User: What surface of structural protein P5 does this nanobody cover?

P5 sequence: MEATRGIRNNNPGNIRHGDNWDGLAKVQPDPAFCLFKTPEYGIRAMARVLTNYQRRHGIKTVRGIITRWAPPKENDTAAYVDHVAQVVGVDPDEPLVVTEVLPRLIPVIIKHENGQMPYSDDQIATGIRMATT

Starting nanobody: QVQLAETGGGLVQPGGARTLSCAASESISSYDFMGWYRQAPGKPRELVAEINTKGETNYGDSLKGRFTISRDNAANTVNLQMNNLAPEDTALYYCNAINVDRGRDEEYWGQGTQVTVSS

Backbone model:
């Protein structure tokens, strides 16, 4: 299976340019999306964005998180919500603590965005720890 | 870019109702989310309600049923109907508009309107 643009960029969340993220590569050849030095830094960025939805905006549910991550203006958000809620094992409207579900949430988002989830559990865990320390 | 102006604040008795209105200088349909947030003294700003381009809504904890967000495309406003107000609802209420860009949301905020629920 060929790597997608997000996988090639070590940026499985397809984070766009603009912020000065930790772990950005020195050279940025993709005009739209960040290139991270390692996948763990890209995963860290995803974890930061998702955690900030709750911290800054009080978003508490899978429906709320995914509607922010992939708003319906440009996405099939309902299908995305259903997929994520099913994999995480919660009702889409059930309140949750985002930091507690990141290990289940991030891999399903990566799979949805890229059609594949090529990272080990250790790489996922490392990226999450980097976002919270 | 967009300028947001909140109106409708003021003093209200416990159990009372109030409608806040947010007038936008640009079409409200241009933004992924329009919303209302509030901040009481010494507390962080918190979500009250938001509405997306499809009219789908999200509410802060325990506010659904008492508070209702709506949008009026003809008037280019976003409104918050608040019912059964209590002293804990006393806060500065802000309107906002957000275009989402994963980690770099474009956020625009009004100056806020004070709602004070007397005891």
């Amino acid at each position: 299976m060929e790597a997608t643009r997000g996988i090639r960029n070590n940026n499985p969340g397809n984070i766009r340019h603009g912020d000065n993220w930790d772990g950005l590569a020195k050279v940025q050849p993709d005009p739209a999306f960040c290139l991270f030095k390692t996948p763990e830094y890209g995963i860290r960025a995803m974890a930061r964005v998702l955690t900030n939805y709750q911290r800054r905006h009080g978003i508490k549910t899978v429906r709320g998180i995914i509607t922010r991550w992939a708003p319906p203006k440009e996405n099939d958000t309902a299908a995305y919500v259903d997929h994520v809620a099913q994999v995480v094992g919660v009702d889409p409207d059930e309140p949750l603590v985002v930091t507690e579900v990141l290990p289940r949430l991030i891999p399903v988002i990566i799979k949805h965005e890229n059609g594949q989830m090529p990272y080990s559990d250790d790489q996922i865990a490392t990226g999450i720890r980097m976002a919270t320390t | 870019q967009v300028q947001l102006a909140e109106t409708g604040g003021g003093l209200v008795q416990p159990g009372g109702a109030r409608t806040l209105s947010c007038a936008a200088s640009e079409s409200i349909s241009s933004y992924d989310f329009m919303g209302w947030y509030r901040q009481a003294p010494g507390k962080p700003r918190e979500l009250v309600a938001e509405i997306n381009t499809k009219g789908e809504t999200n509410y802060g904890d325990s506010l659904k049923g008492r508070f209702t967000i709506s949008r009026d495309n003809a008037a280019n406003t976003v409104n918050l109907q608040m019912n059964n107000l209590a002293p804990e609802d006393t806060a500065l209420y802000y309107c906002n508009a957000i275009n989402v860009d994963r980690g770099r949301d474009e956020e625009y905020w009004g100056q806020g309107t004070q709602v004070t629920v007397s005891s």

Model: It covers a patch of helices and loops, including P5's Gly13 to Gly18, Arg56 to Lys60, Thr67 to Lys73, and Glu113. Numbering runs sequentially along each chain, without an antibody scheme. All structures and binding effects here are computed, not measured. Each variant builds on the working design, the best so far, and its changes stay only if predicted binding improves.

User: The nanobody's Glu50 forms a salt bridge with P5's Arg68, while Thr53 grazes Pro72 and Lys73. After changing glutamate 50 and threonine 53 to leucine, does it bind more or less avidly?

Model: Much less avidly, the predictions suggest. No reliable pose emerges. Leucine cannot balance Arg68's charge, a plausible cause, though either change could contribute.

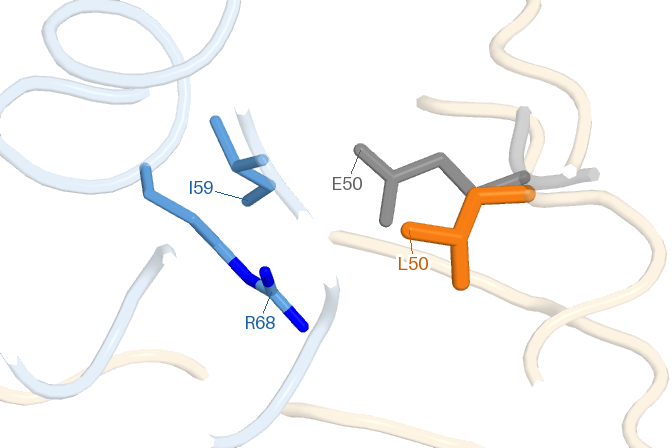
Glutamate 50 to leucine near P5's Ile59 and Arg68, with the old side chain gray, the new one orange and target residues blue. In every panel, a dashed line is a polar contact in that particular model; the text follows the consensus of the predictions, so the two can differ.

User: Ile98 brushes P5's His57 and Arg68. Arg102 rests on Trp69, hydrogen-bonds to the Gly13 and Trp69 backbones, and pairs with Glu113. Do isoleucine 98 to leucine and arginine 102 to serine destabilize the association?

Model: Yes, severely, as modelled, leaving the pose uncertain. Serine, short and uncharged, probably cannot replace arginine's network.

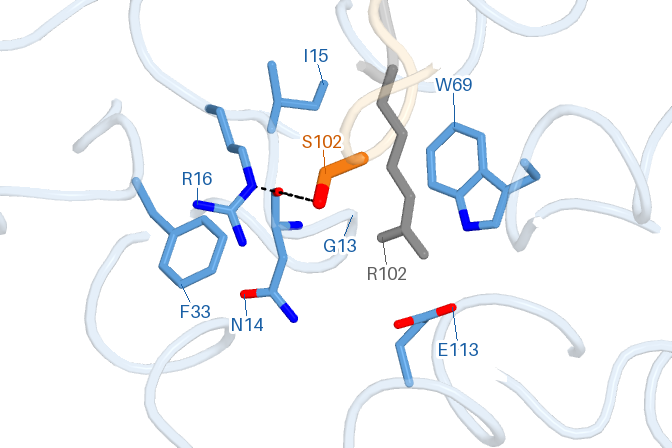
Arginine 102 to serine near P5's Gly13, Trp69 and Glu113.

User: Phe33 lies against P5's Thr67 and Arg68, and Asn99 hydrogen-bonds to Lys73. Are phenylalanine 33 to tyrosine and asparagine 99 to tryptophan favourable or unfavourable?

Model: Unfavourable for predicted binding, with no dependable pose. Both add bulk, which may crowd this surface.

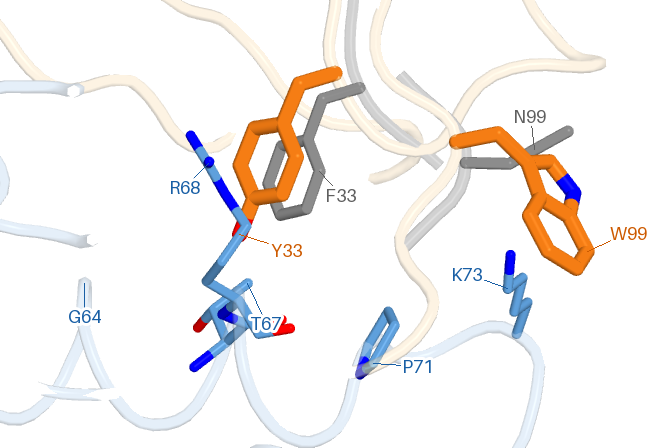
Phenylalanine 33 to tyrosine and asparagine 99 to tryptophan near P5's Thr67, Arg68 and Lys73.

User: Tyr31 has no steady contact, and Arg104 rests on P5's Gly18. Is the variant with tyrosine 31 to phenylalanine and arginine 104 to tyrosine better, worse or the same?

Model: Worse, by prediction. Phe31 still makes no lasting contact, and Tyr104 covers Gly18. The nanobody's Thr53 settles against Lys73, while its Tyr37 stops packing on His57. These shifts don't clearly explain the decline.

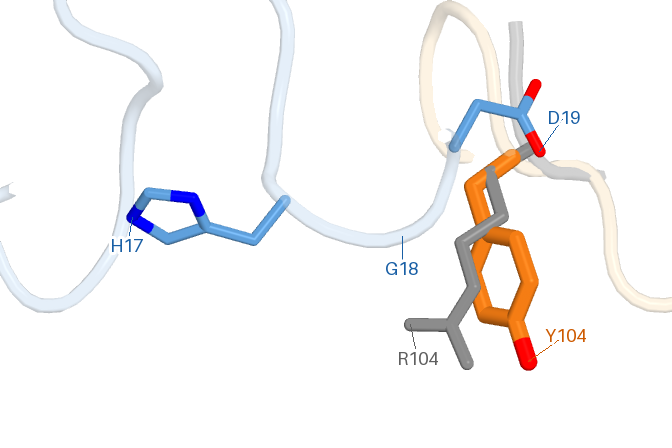
Arginine 104 to tyrosine beside P5's His17, Gly18 and Asp19.

User: Asp32 touches P5's Pro71 and forms a salt bridge with Lys73. After aspartate 32 to serine, is binding more or less avid?

Model: Predicted binding is far less avid, and the pose becomes uncertain. This lone change suggests that the negative charge facing Lys73 matters.

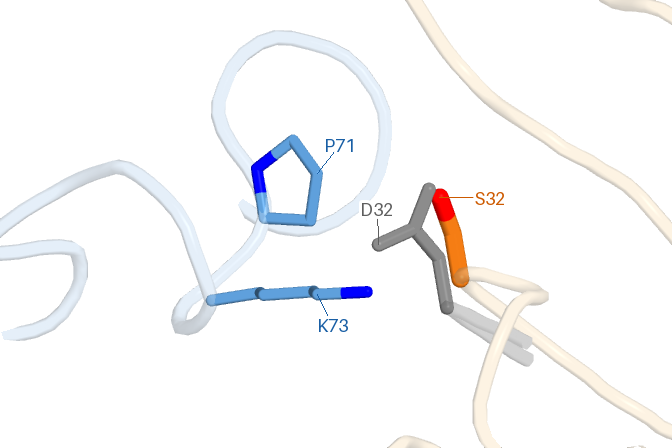
Aspartate 32 to serine near P5's Pro71 and Lys73.

User: Asp101 lies against P5's Arg16, and Arg104 against Gly18. Do aspartate 101 to glutamate and arginine 104 to threonine make the association less stable?

Model: No, computed stability is about the same, so neither stays. Thr104 hydrogen-bonds to Asp19 and Thr53 packs on Lys73, but Glu101 only skims Arg16 and Tyr53. The nanobody's Tyr37 and Glu107 also lose their bonds to His57. Gains and losses may cancel.

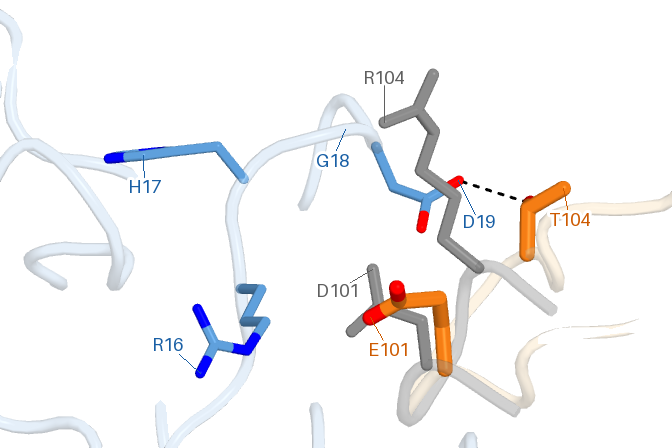
Arginine 104 to threonine and aspartate 101 to glutamate along P5's Arg16 to Asp19.

User: Thr53 only grazes P5's Pro72 and Lys73. Is threonine 53 to glycine favourable or unfavourable?

Model: Neither; it is predicted to be neutral and is set aside. Gly53 makes no steady contact, and the nanobody's Asp32 and Phe33 slip off Pro71 and Thr67, respectively. The threonine apparently contributes little.

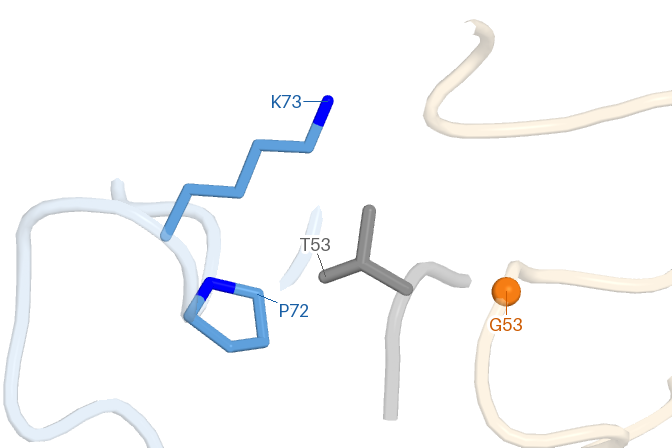
Threonine 53 to glycine near P5's Pro72 and Lys73.

User: Thr53 has that light contact, and Arg102 engages P5's Gly13, Trp69 and Glu113. How do threonine 53 to serine and arginine 102 to lysine compare with the working design?

Model: Predicted binding is worse. Ser53 grazes the same residues, and Phe33 gains contact with Pro71. Lys102 keeps the Glu113 salt bridge, packs on Ile15 and Trp69, and bonds backbone to backbone with Arg16. However, the hydrogen bonds to Gly13 and Trp69 disappear. Since position 53 tolerates glycine, losing arginine's branched, bond-donating tip is the likelier cause.

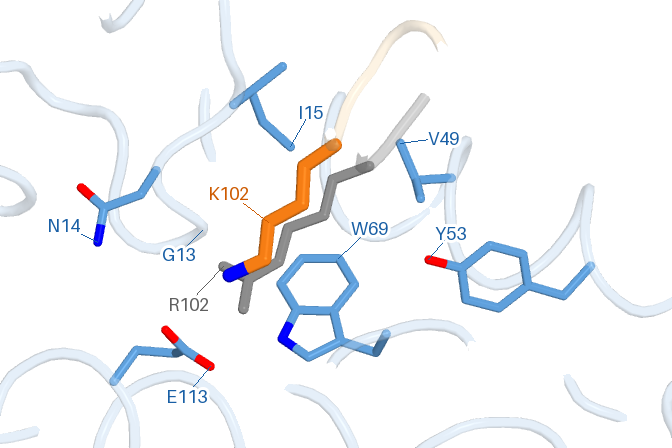
Arginine 102 to lysine among P5's Gly13, Ile15, Trp69 and Glu113.

User: Phe33 touches P5's Thr67 and Arg68, and Lys54 touches Pro72. After phenylalanine 33 to tyrosine and lysine 54 to methionine, is binding more or less avid?

Model: More avid, the predictions say, so both join the working design. Tyr33 packs on Arg68 and Met54 on Pro72. Elsewhere, the nanobody's Leu47 meets Gly58, its Arg104 bonds to His17's backbone, and its Asp32 leaves Pro71. Uncharged methionine may suit a proline beside positive Lys73, though neither change can take sole credit. Tryptophan 99 now looks like the earlier pairing's problem.

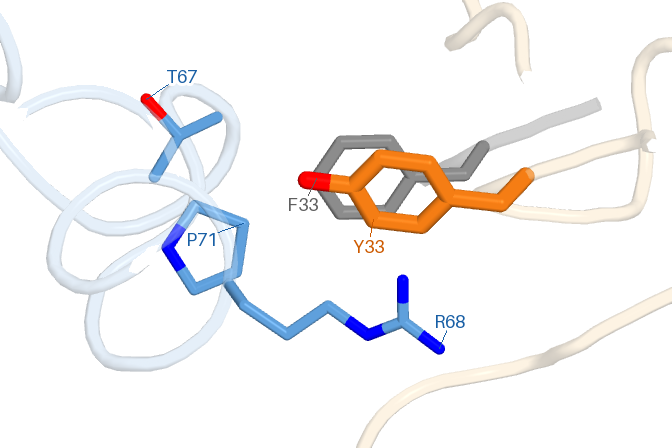
Phenylalanine 33 to tyrosine beside P5's Thr67, Arg68 and Pro71.

User: Asn52 brushes P5's Thr67, and Gly103 brushes Asp19, Trp21 and Val49. Do asparagine 52 to arginine and glycine 103 to proline destabilize the association?

Model: Yes, predicted stability falls sharply, and no convincing pose appears. Proline could distort the CDR3 loop beside Arg102, or the new arginine could be repelled by this positive surface.

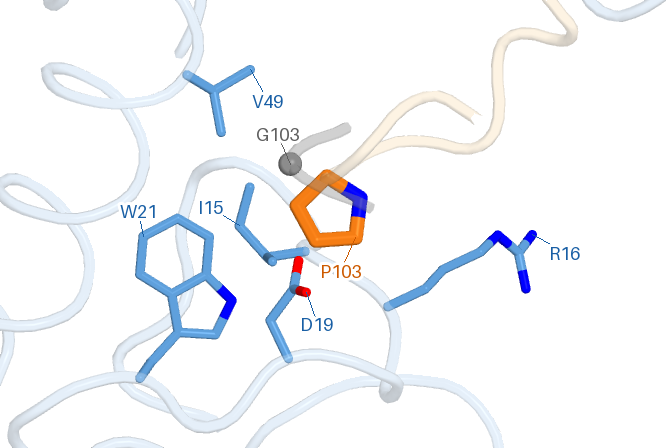
Glycine 103 to proline near P5's Asp19, Trp21 and Val49.

User: Glu56 skims P5's Thr67, and Asn58 hydrogen-bonds to Lys60. Are glutamate 56 to histidine and asparagine 58 to glutamate favourable or unfavourable?

Model: Strongly unfavourable, as computed. His56 finds no steady partner, and Glu58 lies against Ile59 instead of bonding to Lys60. That lost bond may matter; a nearby opposite charge doesn't guarantee a salt bridge.

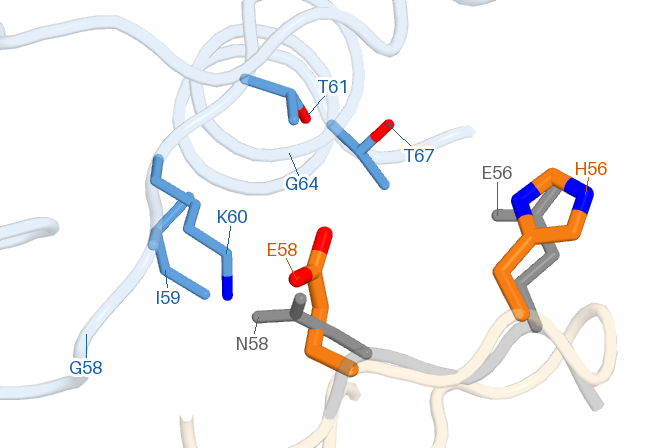
Asparagine 58 to glutamate and glutamate 56 to histidine near P5's Ile59, Lys60 and Thr67.

User: Asp32 pairs with P5's Lys73, while Asp105 grazes His57 and Arg68. Are aspartate 32 to serine and aspartate 105 to phenylalanine better, worse or the same?

Model: Much worse in the predictions, with no trustworthy pose. Serine 32 alone causes a similar drop, so phenylalanine's effect is unclear.

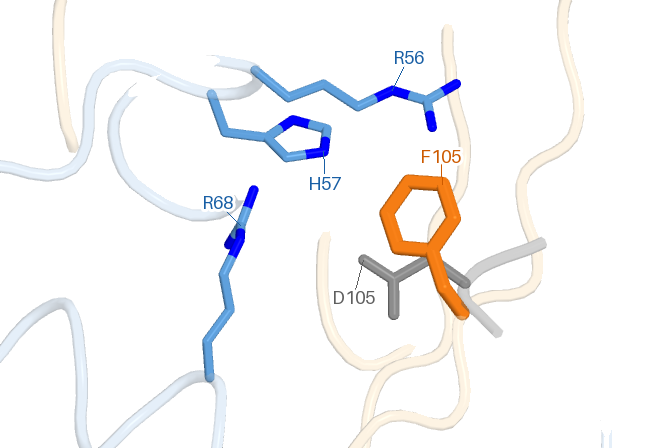
Aspartate 105 to phenylalanine near P5's Arg56, His57 and Arg68.

User: Arg104 rests on P5's Gly18 and bonds to His17's backbone. After arginine 104 to asparagine, is binding more or less avid?

Model: Far more avid, by prediction, and the working design takes this change. Asn104 keeps the Gly18 contact and hydrogen-bonds to the backbones of Arg16 and Asp19, while the nanobody's Asp101 gains a salt bridge with Arg16. A compact amide seems to match this loop's exposed backbone better than the arginine, tyrosine or threonine, although the latter two come with other changes.

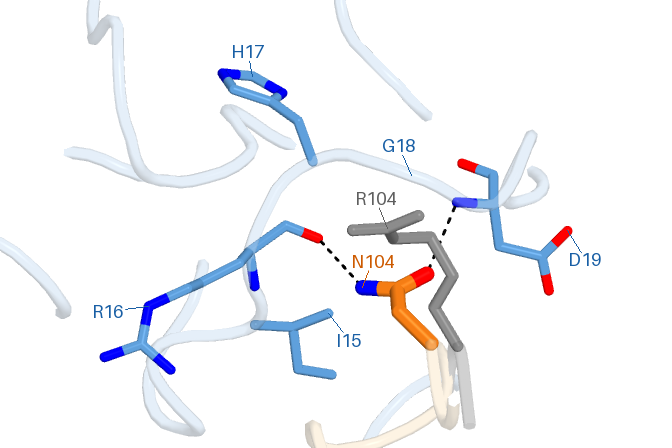
Arginine 104 to asparagine along P5's Arg16 to Asp19.

User: Asp32 pairs with P5's Lys73, and Asn58 bonds to Lys60. Do aspartate 32 to methionine and asparagine 58 to glutamate make the association less stable?

Model: Yes, much less stable in the model, with the pose unresolved. Methionine cannot form the salt bridge, and glutamate 58 again accompanies a large drop, so both are suspect.

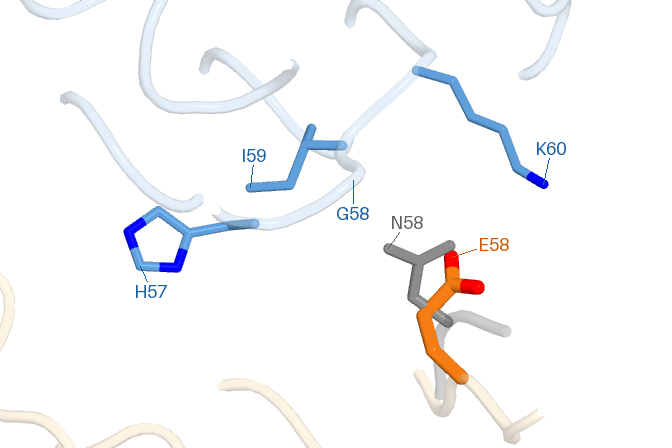
Asparagine 58 to glutamate near P5's Ile59 and Lys60.

User: Val100 sits against P5's Arg68 and Pro71, and Arg102 engages Gly13, Trp69 and Glu113. Are valine 100 to tryptophan and arginine 102 to valine favourable or unfavourable?

Model: Very unfavourable for predicted binding, and no credible pose remains. Valine lacks arginine's reach and charge, and tryptophan may overfill position 100.

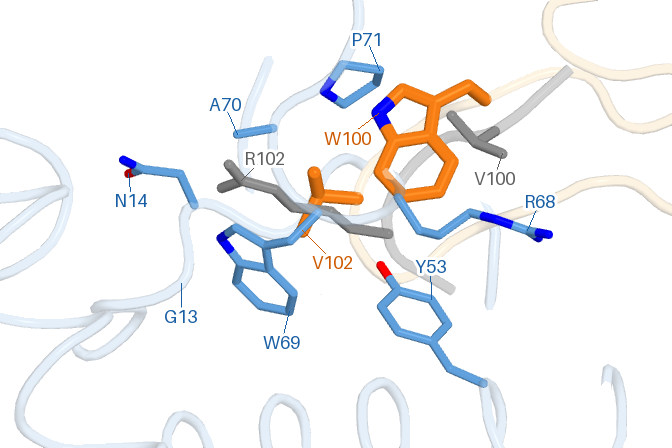
Arginine 102 to valine and valine 100 to tryptophan near P5's Arg68, Trp69 and Pro71.

User: Which design is best overall, and what does P5 want from a binder?

Model: The best carries phenylalanine 33 to tyrosine, lysine 54 to methionine and arginine 104 to asparagine. It has a confidently modelled interface and far better predicted binding than the start.

Final nanobody: QVQLAETGGGLVQPGGARTLSCAASESISSYDYMGWYRQAPGKPRELVAEINTMGETNYGDSLKGRFTISRDNAANTVNLQMNNLAPEDTALYYCNAINVDRGNDEEYWGQGTQVTVSS

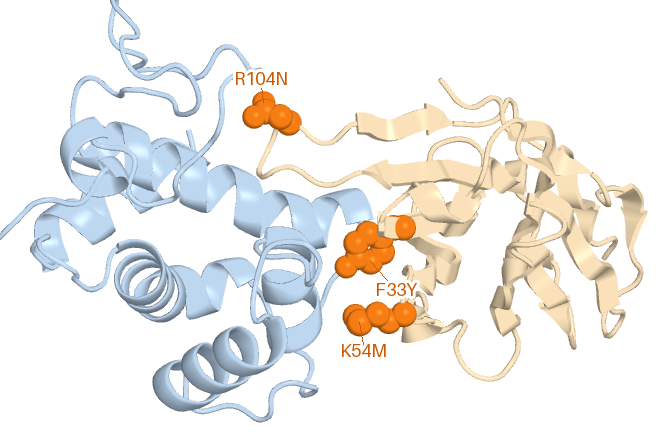
The final complex, with P5 pale blue, the nanobody pale orange and the changed side chains as orange spheres.

The predictions favour nanobody acids facing P5's positive residues: Asp32 with Lys73, Glu50 with Arg68, Asp61 with Lys60 and Asp101 with Arg16. They favour arginine at 102 for Gly13, Trp69 and Glu113, and asparagine at 104 for the Arg16 to Asp19 backbone. The nanobody's Tyr33, Met54 and Val100 pack against Arg68, Pro72 and Pro71, while its Asn58 bonds to Lys60, and its Tyr37 and Glu107 to His57.

They argue against removing the charge at 32 or replacing Arg102, even with lysine. Leucine at 50, glutamate at 58, tryptophan at 99 or 100 and proline at 103 also look risky, though each appears only alongside another change.